The binder covers a surface of a winged helix-turn-helix domain-containing protein from Bacteroidales that spans helices, strands and loops. Hydrophobic and aromatic side chains make up much of this surface, with basic residues on the helices and an acidic cluster where a strand runs into a loop.

Target sequence: MKEKIGTNAGIIWTYLDAEGSKSLKEIKKACKLTEKDMYAALGWLAREGKIAFNELKDDLQVVLL

Starting minibinder, 87 residues: SPNLNAALRILEKMANGEPGSQDEKILLGILVAAVIAKIADKHAHILSEGEVDRLYERGFELVDRITEEGDKEAIKELTEILNMRNQ

Predicted structure:
Amino acid sequence: MKEKIGTNAGIIWTYLDAEGSKSLKEIKKACKLTEKDMYAALGWLAREGKIAFNELKDDLQVVLL
Amino acid sequence: SPNLNAALRILEKMANGEPGSQDEKILLGILVAAVIAKIADKHAHILSEGEVDRLYERGFELVDRITEEGDKEAIKELTEILNMRNQ
Repeated sequence: MKEKIGTNAGIIWTYLDAEGSKSLKEIKKACKLTEKDMYAALGWLAREGKIAFNELKDDLQVVLL
Repeated sequence: SPNLNAALRILEKMANGEPGSQDEKILLGILVAAVIAKIADKHAHILSEGEVDRLYERGFELVDRITEEGDKEAIKELTEILNMRNQ
């Protein structure tokens, strides 16, 4: 399960590195993740200090640090 | 830990009867996952893979109960999980 989370975190990181800051809705769609798999992967990146969040109206924007 | 502190602030707010904003509800789930990842990494030699899986599953179940139902018992249990071993 940590391997799956790490793999998904890498997918999200690569997407953000290539495309810039994205909302959670955009990340979920582009990376084809379930909501919980995305949250676990974002948690992994946040624990590593690699991302920050900006508030949007019904969503969050994820920014690479 | 900044992620733990942020998660606990959201939980304390909800325990005091304030509904979280939609952004705070989403962020709580992500922050809980971040704290569980740190617990799993710090205690990898003690926790089995199955125990880590159960922490994630339980953490997300409790987040759902808190954000959808305002379940105050779930707030107490999640707070205990997040403080496990003083992350």

All structures and binding outcomes described here come from computation, and none has been measured.

The starting binder engages the target through its second and third helices. On helix 2, I26, L27 and I30 cover a patch formed by target Y39, L42, F53 and L60, while D23 lies near target E55, A34 rests on target G43, and K38 and D41 meet target R47. On helix 3, E49, D53 and Y56 reach the region of target M1 and I5, F60 lies across target K36, Y39 and A40, and D64 forms a salt bridge with that lysine. Each design is built on and compared with the current lead, the best variant so far, which at first is the starting sequence.

The first design carries A37E and is predicted to destabilize the complex severely. Binder A37, on helix 2, only grazes target W44 and R47, whereas the glutamate presses against both. It forms no salt bridge with the arginine, so the likely cost is a larger, charged group confined in a space that suits a methyl.

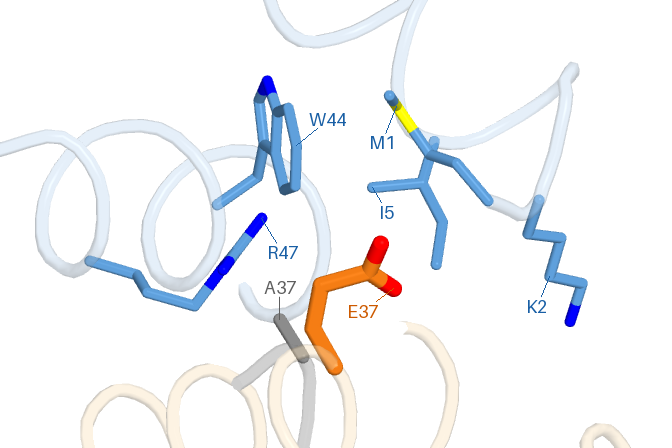
Binder edit A37E near target W44 and R47, with the old side chain in gray, the new one in orange and target residues in blue. Each close-up shows one of several predicted models, with close polar atoms joined by dashes; the text goes by what most predictions agree on, which may be fewer bonds.

With D53Y on helix 3, the binder is predicted to bind more weakly. Aspartate and tyrosine both lie against target M1, and binder Y56 picks up a contact with target A40. The ring finds no new partner, but the contacts do not otherwise explain the loss.

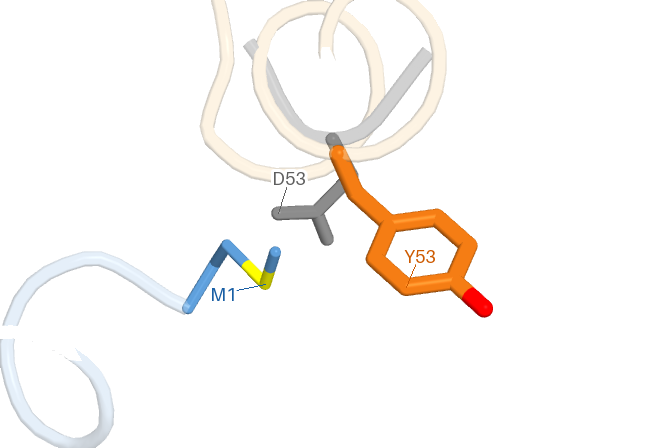
Binder edit D53Y beside target M1.

D23T, near the start of helix 2, is predicted to stabilize the complex. The aspartate holds a negative charge close to target E55. Threonine keeps the contacts with target E55 and L60 and adds a hydrogen bond to the backbone of target L56. Relief of charge repulsion is a plausible cause, perhaps helped by the new bond. This design becomes the current lead.

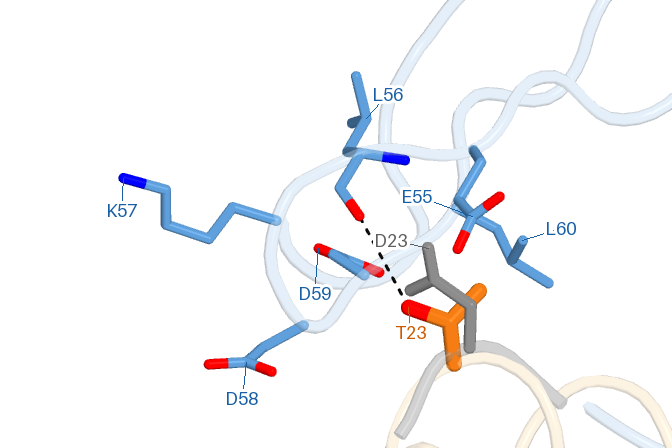
Binder edit D23T and the target segment from E55 to L60.

Combining T23N, D53Y and E57V leaves predicted binding about the same, and the current lead stays. The asparagine leaves target E55 but still touches L60 and hydrogen-bonds to the target backbone at L56 and D59. Binder Y53 remains on target M1, position 57 has no lasting contact in either form, and binder Q22 loses target D58. Since D53Y alone is unfavorable in the starting sequence, another edit may compensate here.

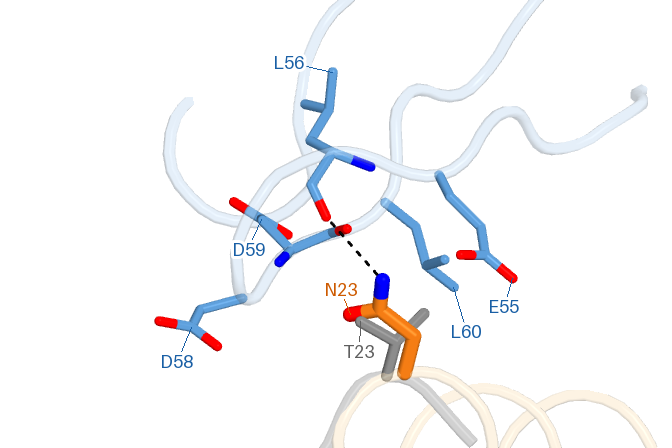
Binder edit T23N with target E55, L56, D59 and L60.

D41S has little effect on the predicted stability of the complex and is not carried forward. The aspartate on helix 2 forms a salt bridge with target R47, while serine only brushes target K2 and R47. The bridge seems to contribute little net energy, as is common for ion pairs that compete with water.

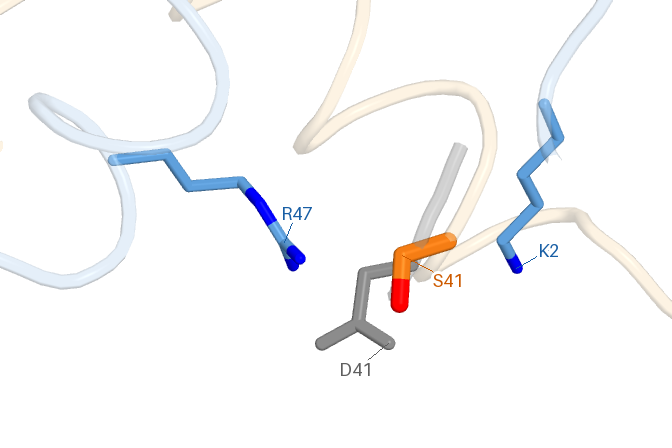
Binder edit D41S near target K2 and R47.

A design with I30N, D41N and E57D is predicted to bind far more weakly. In the current lead, I30 sits against target Y39, L42 and F53, D41 pairs with target R47, and E57 has no steady partner. The variant cannot be placed reliably on the target, so its contacts are unknown. Given the tolerance for serine at binder position 41, a polar amide in the hydrophobic patch is the main suspect, although I30N is not isolated.

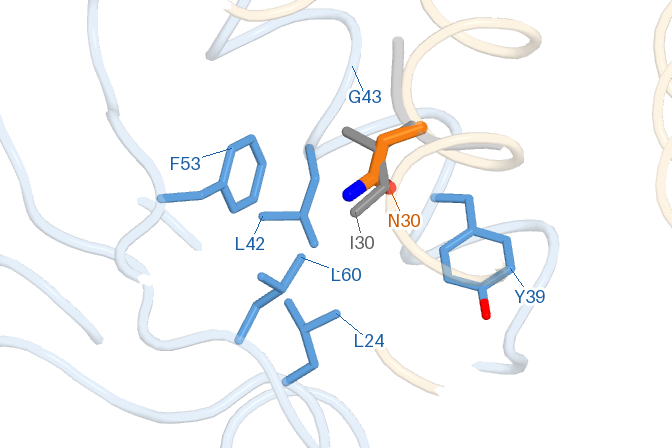
Binder edit I30N with target Y39, L42 and F53.

Y56L, on helix 3, is predicted to destabilize the complex. In the current lead the tyrosine rests on target M1 and I5. Leucine touches target W44 instead, and binder E49 gains a contact with target K2. These apparently do not replace what the longer aromatic side chain provides at the target's N-terminus.

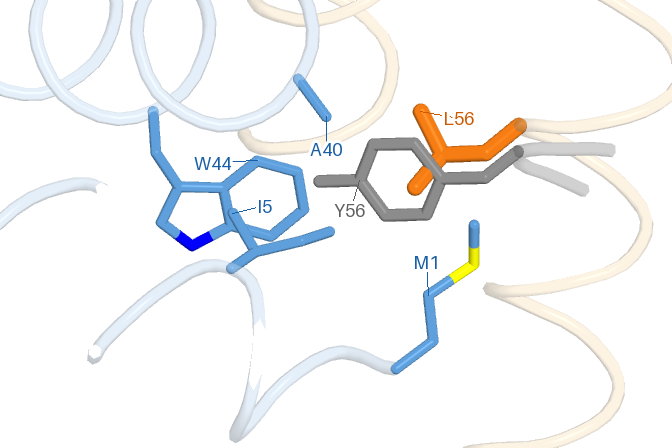
Binder edit Y56L among target M1, I5, A40 and W44.

Together, N3Y, L27P and F60T give weaker predicted binding. On helix 1, Y3 settles against target A46, which the asparagine only skims. Binder position 27 moves from target F53 and L60 to L24 and Y39, and T60 keeps target K36 but loses Y39 and A40. Nearby contacts also rearrange, and binder T23 loses its hydrogen bond to target L56. Proline may distort helix 2, though the effect cannot be assigned to one edit.

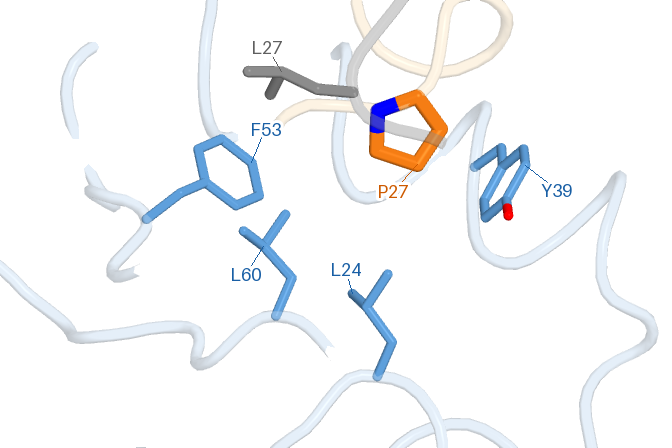
Binder edit L27P with target L24, Y39, F53 and L60.

The combination of A33F, Y56F and N86L is predicted to destabilize the complex. Binder A33 lightly touches target Y39, A40 and G43, whereas F33 packs against target I5, Y39 and A40. Binder F56 retains target M1 and I5 and adds K2, while position 86 on helix 4 stays out of steady contact. Binder T23 shifts its hydrogen bond from target L56 to D58, and Q22 loses its contact. The added bulk may alter how the binder sits, or the missing tyrosine hydroxyl may matter.

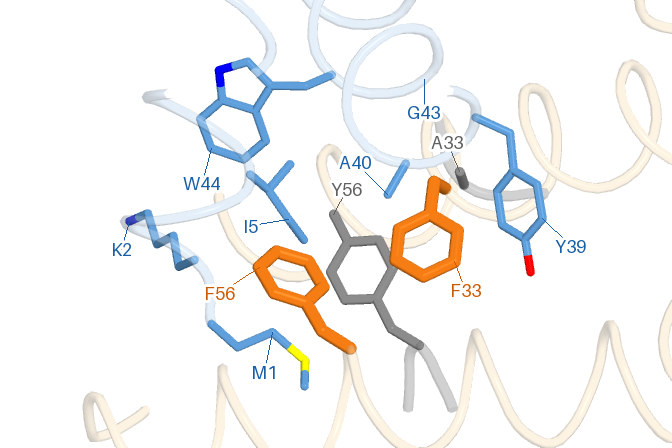
Binder edits Y56F and A33F with target M1, K2, I5, Y39 and A40.

With N3H, E24D and D53Y, predicted binding is essentially unchanged, and none of these edits is kept. Binder H3 makes firmer contact with target A46, position 24 has no steady partner before or after, and Y53 stays on target M1. Binder T23 trades its bond to target L56 for contact with D59, and binder Y56 gains target A40. Small gains and losses may cancel.

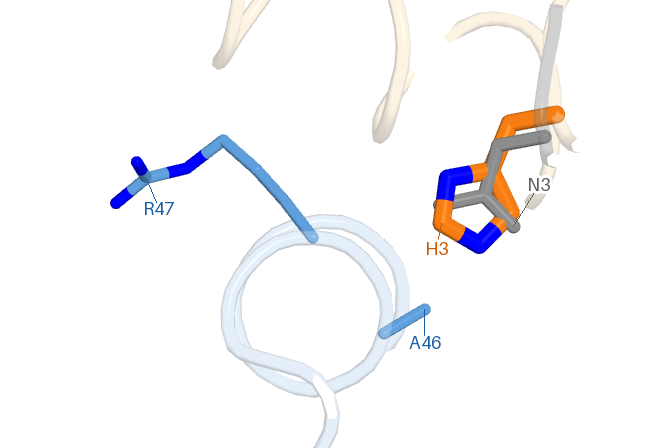
Binder edit N3H near target A46 and R47.

On its own, Y56F is predicted to destabilize the complex greatly. Both rings lie on target M1 and I5, and the tyrosine shows no hydrogen bond to the target, so the contacts do not account for the result. The hydroxyl appears to matter nonetheless. The milder loss when A33F and N86L accompany this edit suggests that they partly offset it.

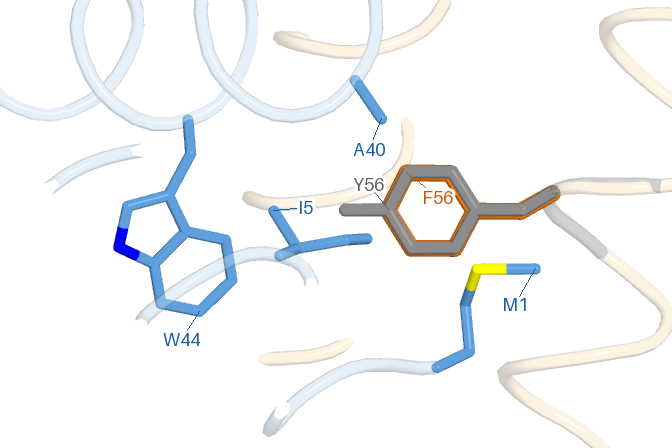
Binder edit Y56F among target M1, I5, A40 and W44.

L27G, F60M and D64A yield a design predicted to bind much more weakly. In the current lead, L27 covers target F53 and L60, F60 spans target K36, Y39 and A40, and D64 has no persistent contact. No dependable bound arrangement emerges for the variant. Glycine both removes a hydrophobic side chain and tends to loosen a helix, which makes L27G a plausible but unproven cause.

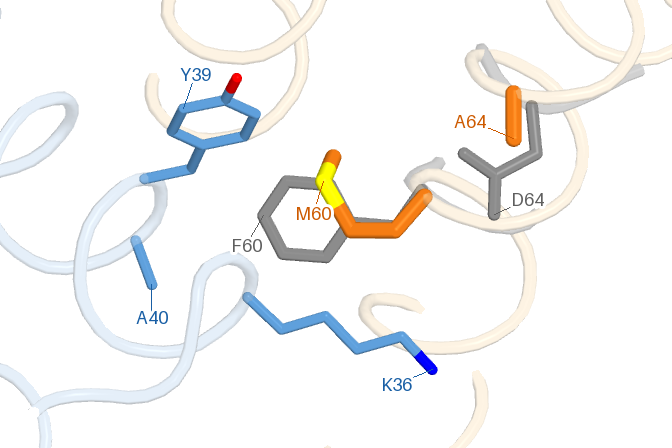
Binder edits F60M and D64A with target K36, Y39 and A40.

Introducing L27I, I30K and D41T is predicted to destabilize the complex sharply. The original residues supply packing on target Y39, L42, F53 and L60 and the salt bridge to target R47, but the variant's placement is too uncertain to show what replaces them. Burying a lysine in that patch would be costly, which fits the similarly large loss in the design containing I30N.

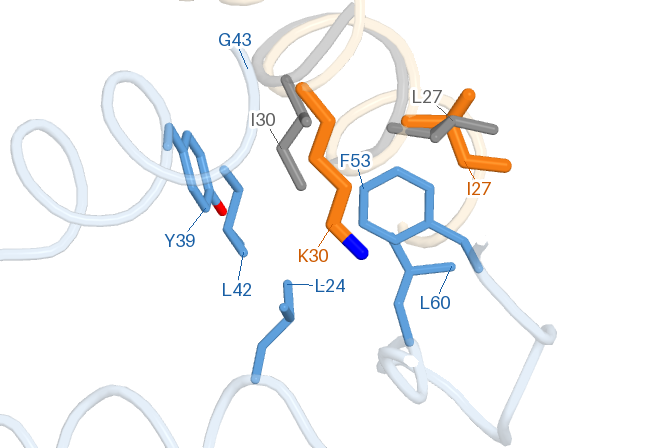
Binder edits I30K and L27I, overlaid on the current lead's pose, with target Y39, L42, F53 and L60.

Q22H makes no appreciable difference to predicted binding, so the current lead keeps its glutamine. Both residues touch target D58 from the start of helix 2, and histidine adds a hydrogen bond to its backbone. Binder T23 meanwhile gains contact with target D58 and D59 but loses its bond to L56, so the exchange may be roughly even.

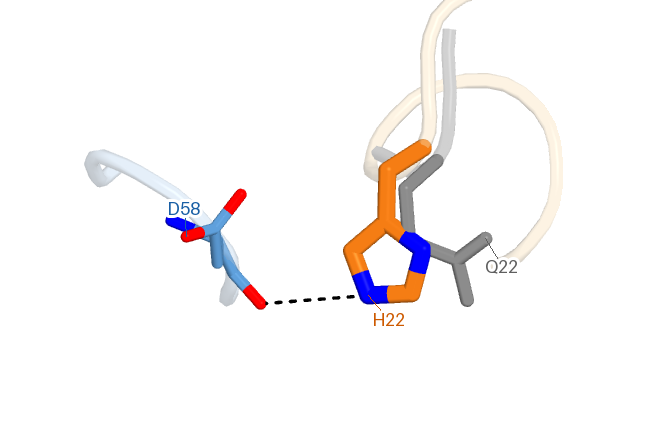
Binder edit Q22H beside target D58.

The I26K design is predicted to bind more tightly. The isoleucine on helix 2 contacts target Y39 and L60, whereas lysine lies along target L24 and D59. Binder I30 also gains target L24, and T23 adds a hydrogen bond to the backbone of target D58. Lysine may suit this position because its hydrocarbon stem can pack while its positive tip approaches the acidic loop, although no salt bridge appears. This design, carrying D23T and I26K, becomes the current lead.

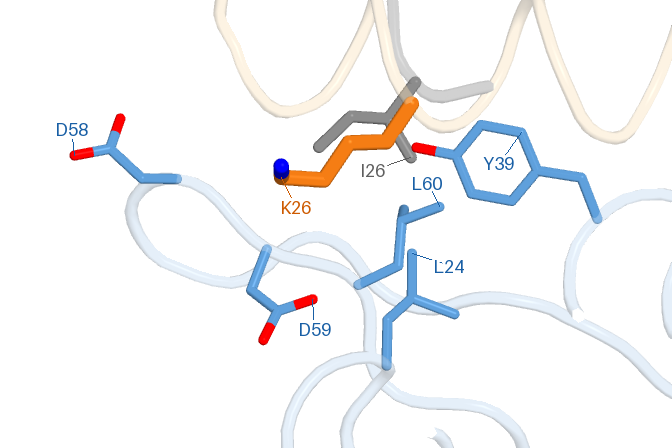
Binder edit I26K with target L24, Y39, D58, D59 and L60.

K26H, A34S and F60Y together are predicted to destabilize the complex strongly. Binder H26 keeps target L24, exchanges D59 for L60 and hydrogen-bonds to target Y39. Binder S34 stays on target G43 and bonds to the backbone there and at R47. Binder Y60 still packs against target K36 and Y39 and bonds to the backbone of K36 and A40. These bonds may not repay the cost of stripping water from polar groups. Crowding at target G43 and loss of the lysine's charge are also possible causes.

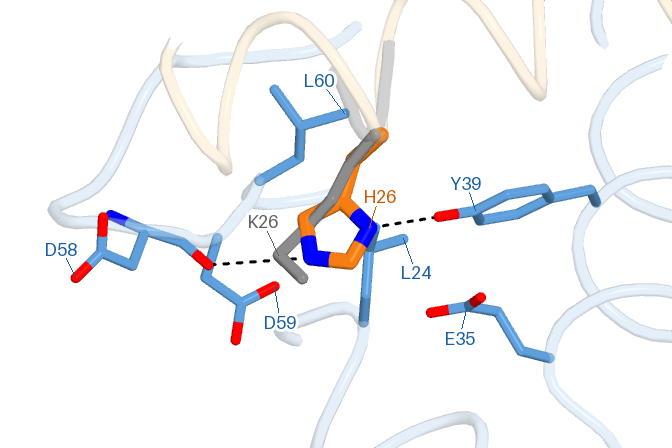
Binder edit K26H with target L24, Y39, D59 and L60.

F60A leaves the predicted stability of the complex about level and is not adopted. Alanine keeps the contact with target K36 but gives up those the ring makes with Y39 and A40. Despite its broad footprint, this phenylalanine on helix 3 appears dispensable in the current lead.

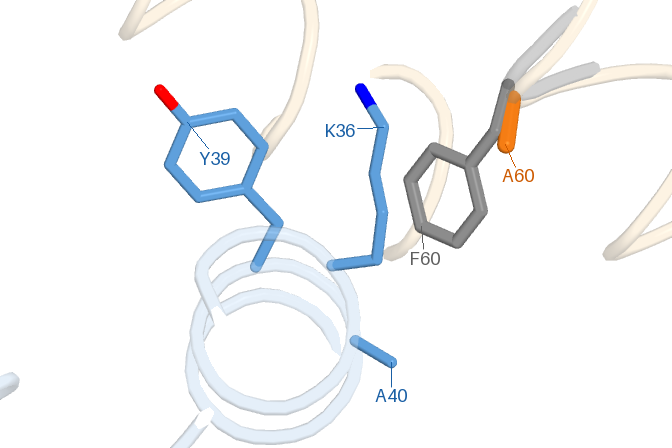
Binder edit F60A beside target K36, Y39 and A40.

A design combining P2N, T23A and K38M is predicted to bind about as tightly as the current lead, which is retained. Binder position 2 has no steady contact in either form. Binder A23 keeps target E55 but loses L60 and the threonine's hydrogen bonds to the target backbone at L56, D58 and D59, while binder S21 gains a bond to target E55. Binder M38 only grazes target R47, against which the lysine packs. The threonine's bonds thus seem replaceable.

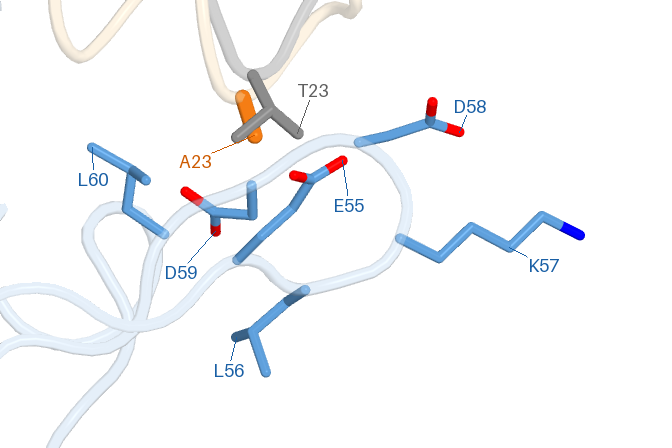
Binder edit T23A and the target segment from E55 to L60.

T23A, V32S and K38E together are predicted to stabilize the complex. Binder A23 again keeps only target E55, S21 again bonds to it, and position 32 has no steady target contact before or after. Binder E38 lies against target R47 as the lysine does, and D41 gains packing on that arginine. Because T23A also occurs in the preceding neutral design, reversing the charge beside target R47 is the likeliest source of the gain, though V32S cannot be excluded. This design becomes the current lead.

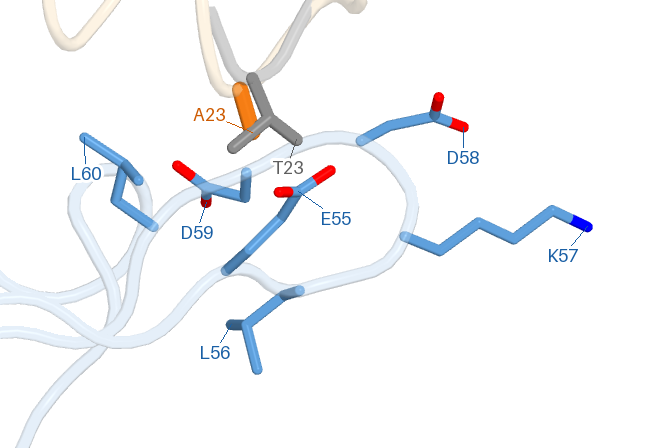
Binder edit T23A with target E55, L56, D58, D59 and L60.

That design ranks highest in the series. It differs from the start by D23A, I26K, V32S and K38E and is predicted to bind far more tightly, with a confidently modelled interface.

Final sequence: SPNLNAALRILEKMANGEPGSQAEKKLLGILSAAVIAEIADKHAHILSEGEVDRLYERGFELVDRITEEGDKEAIKELTEILNMRNQ

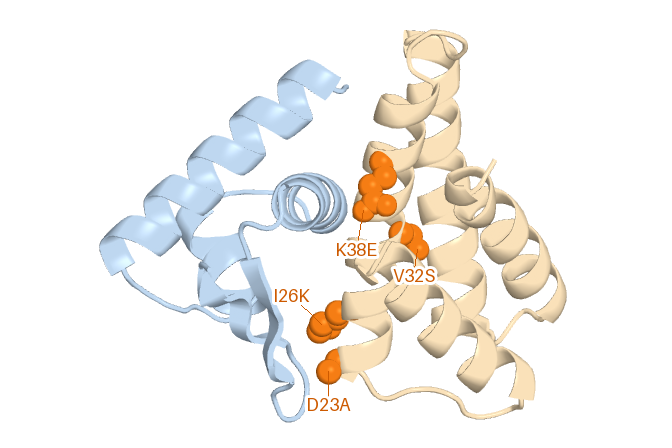
The whole final complex, with the target in pale blue, the binder in pale orange and side chains that differ from the start as orange spheres.

Against this target, the predictions favor a binder with hydrophobic L27 and I30 over the patch formed by target L24, Y39, L42, F53 and L60. Designs with proline or glycine at binder position 27, or a polar or charged residue at 30, fare poorly, though each carries other edits too. Binder position 56 favors tyrosine against target M1 and I5, and neither leucine nor phenylalanine substitutes for it. Alanine is preferred to glutamate at binder position 37 and, on less direct evidence, is the safer choice at 33 and 34, close to the target helix.

Around this core, the predictions favor complementary charge. Near the target's acidic E55, D58 and D59, that means a small neutral residue at binder position 23 and lysine at 26, and beside target R47 it probably means glutamate at 38. The binder's F60 ring and D41 salt bridge can each be removed with little predicted cost. The features to avoid are like charges facing across the interface, polar groups in the hydrophobic patch, and extra bulk where the helices approach closely.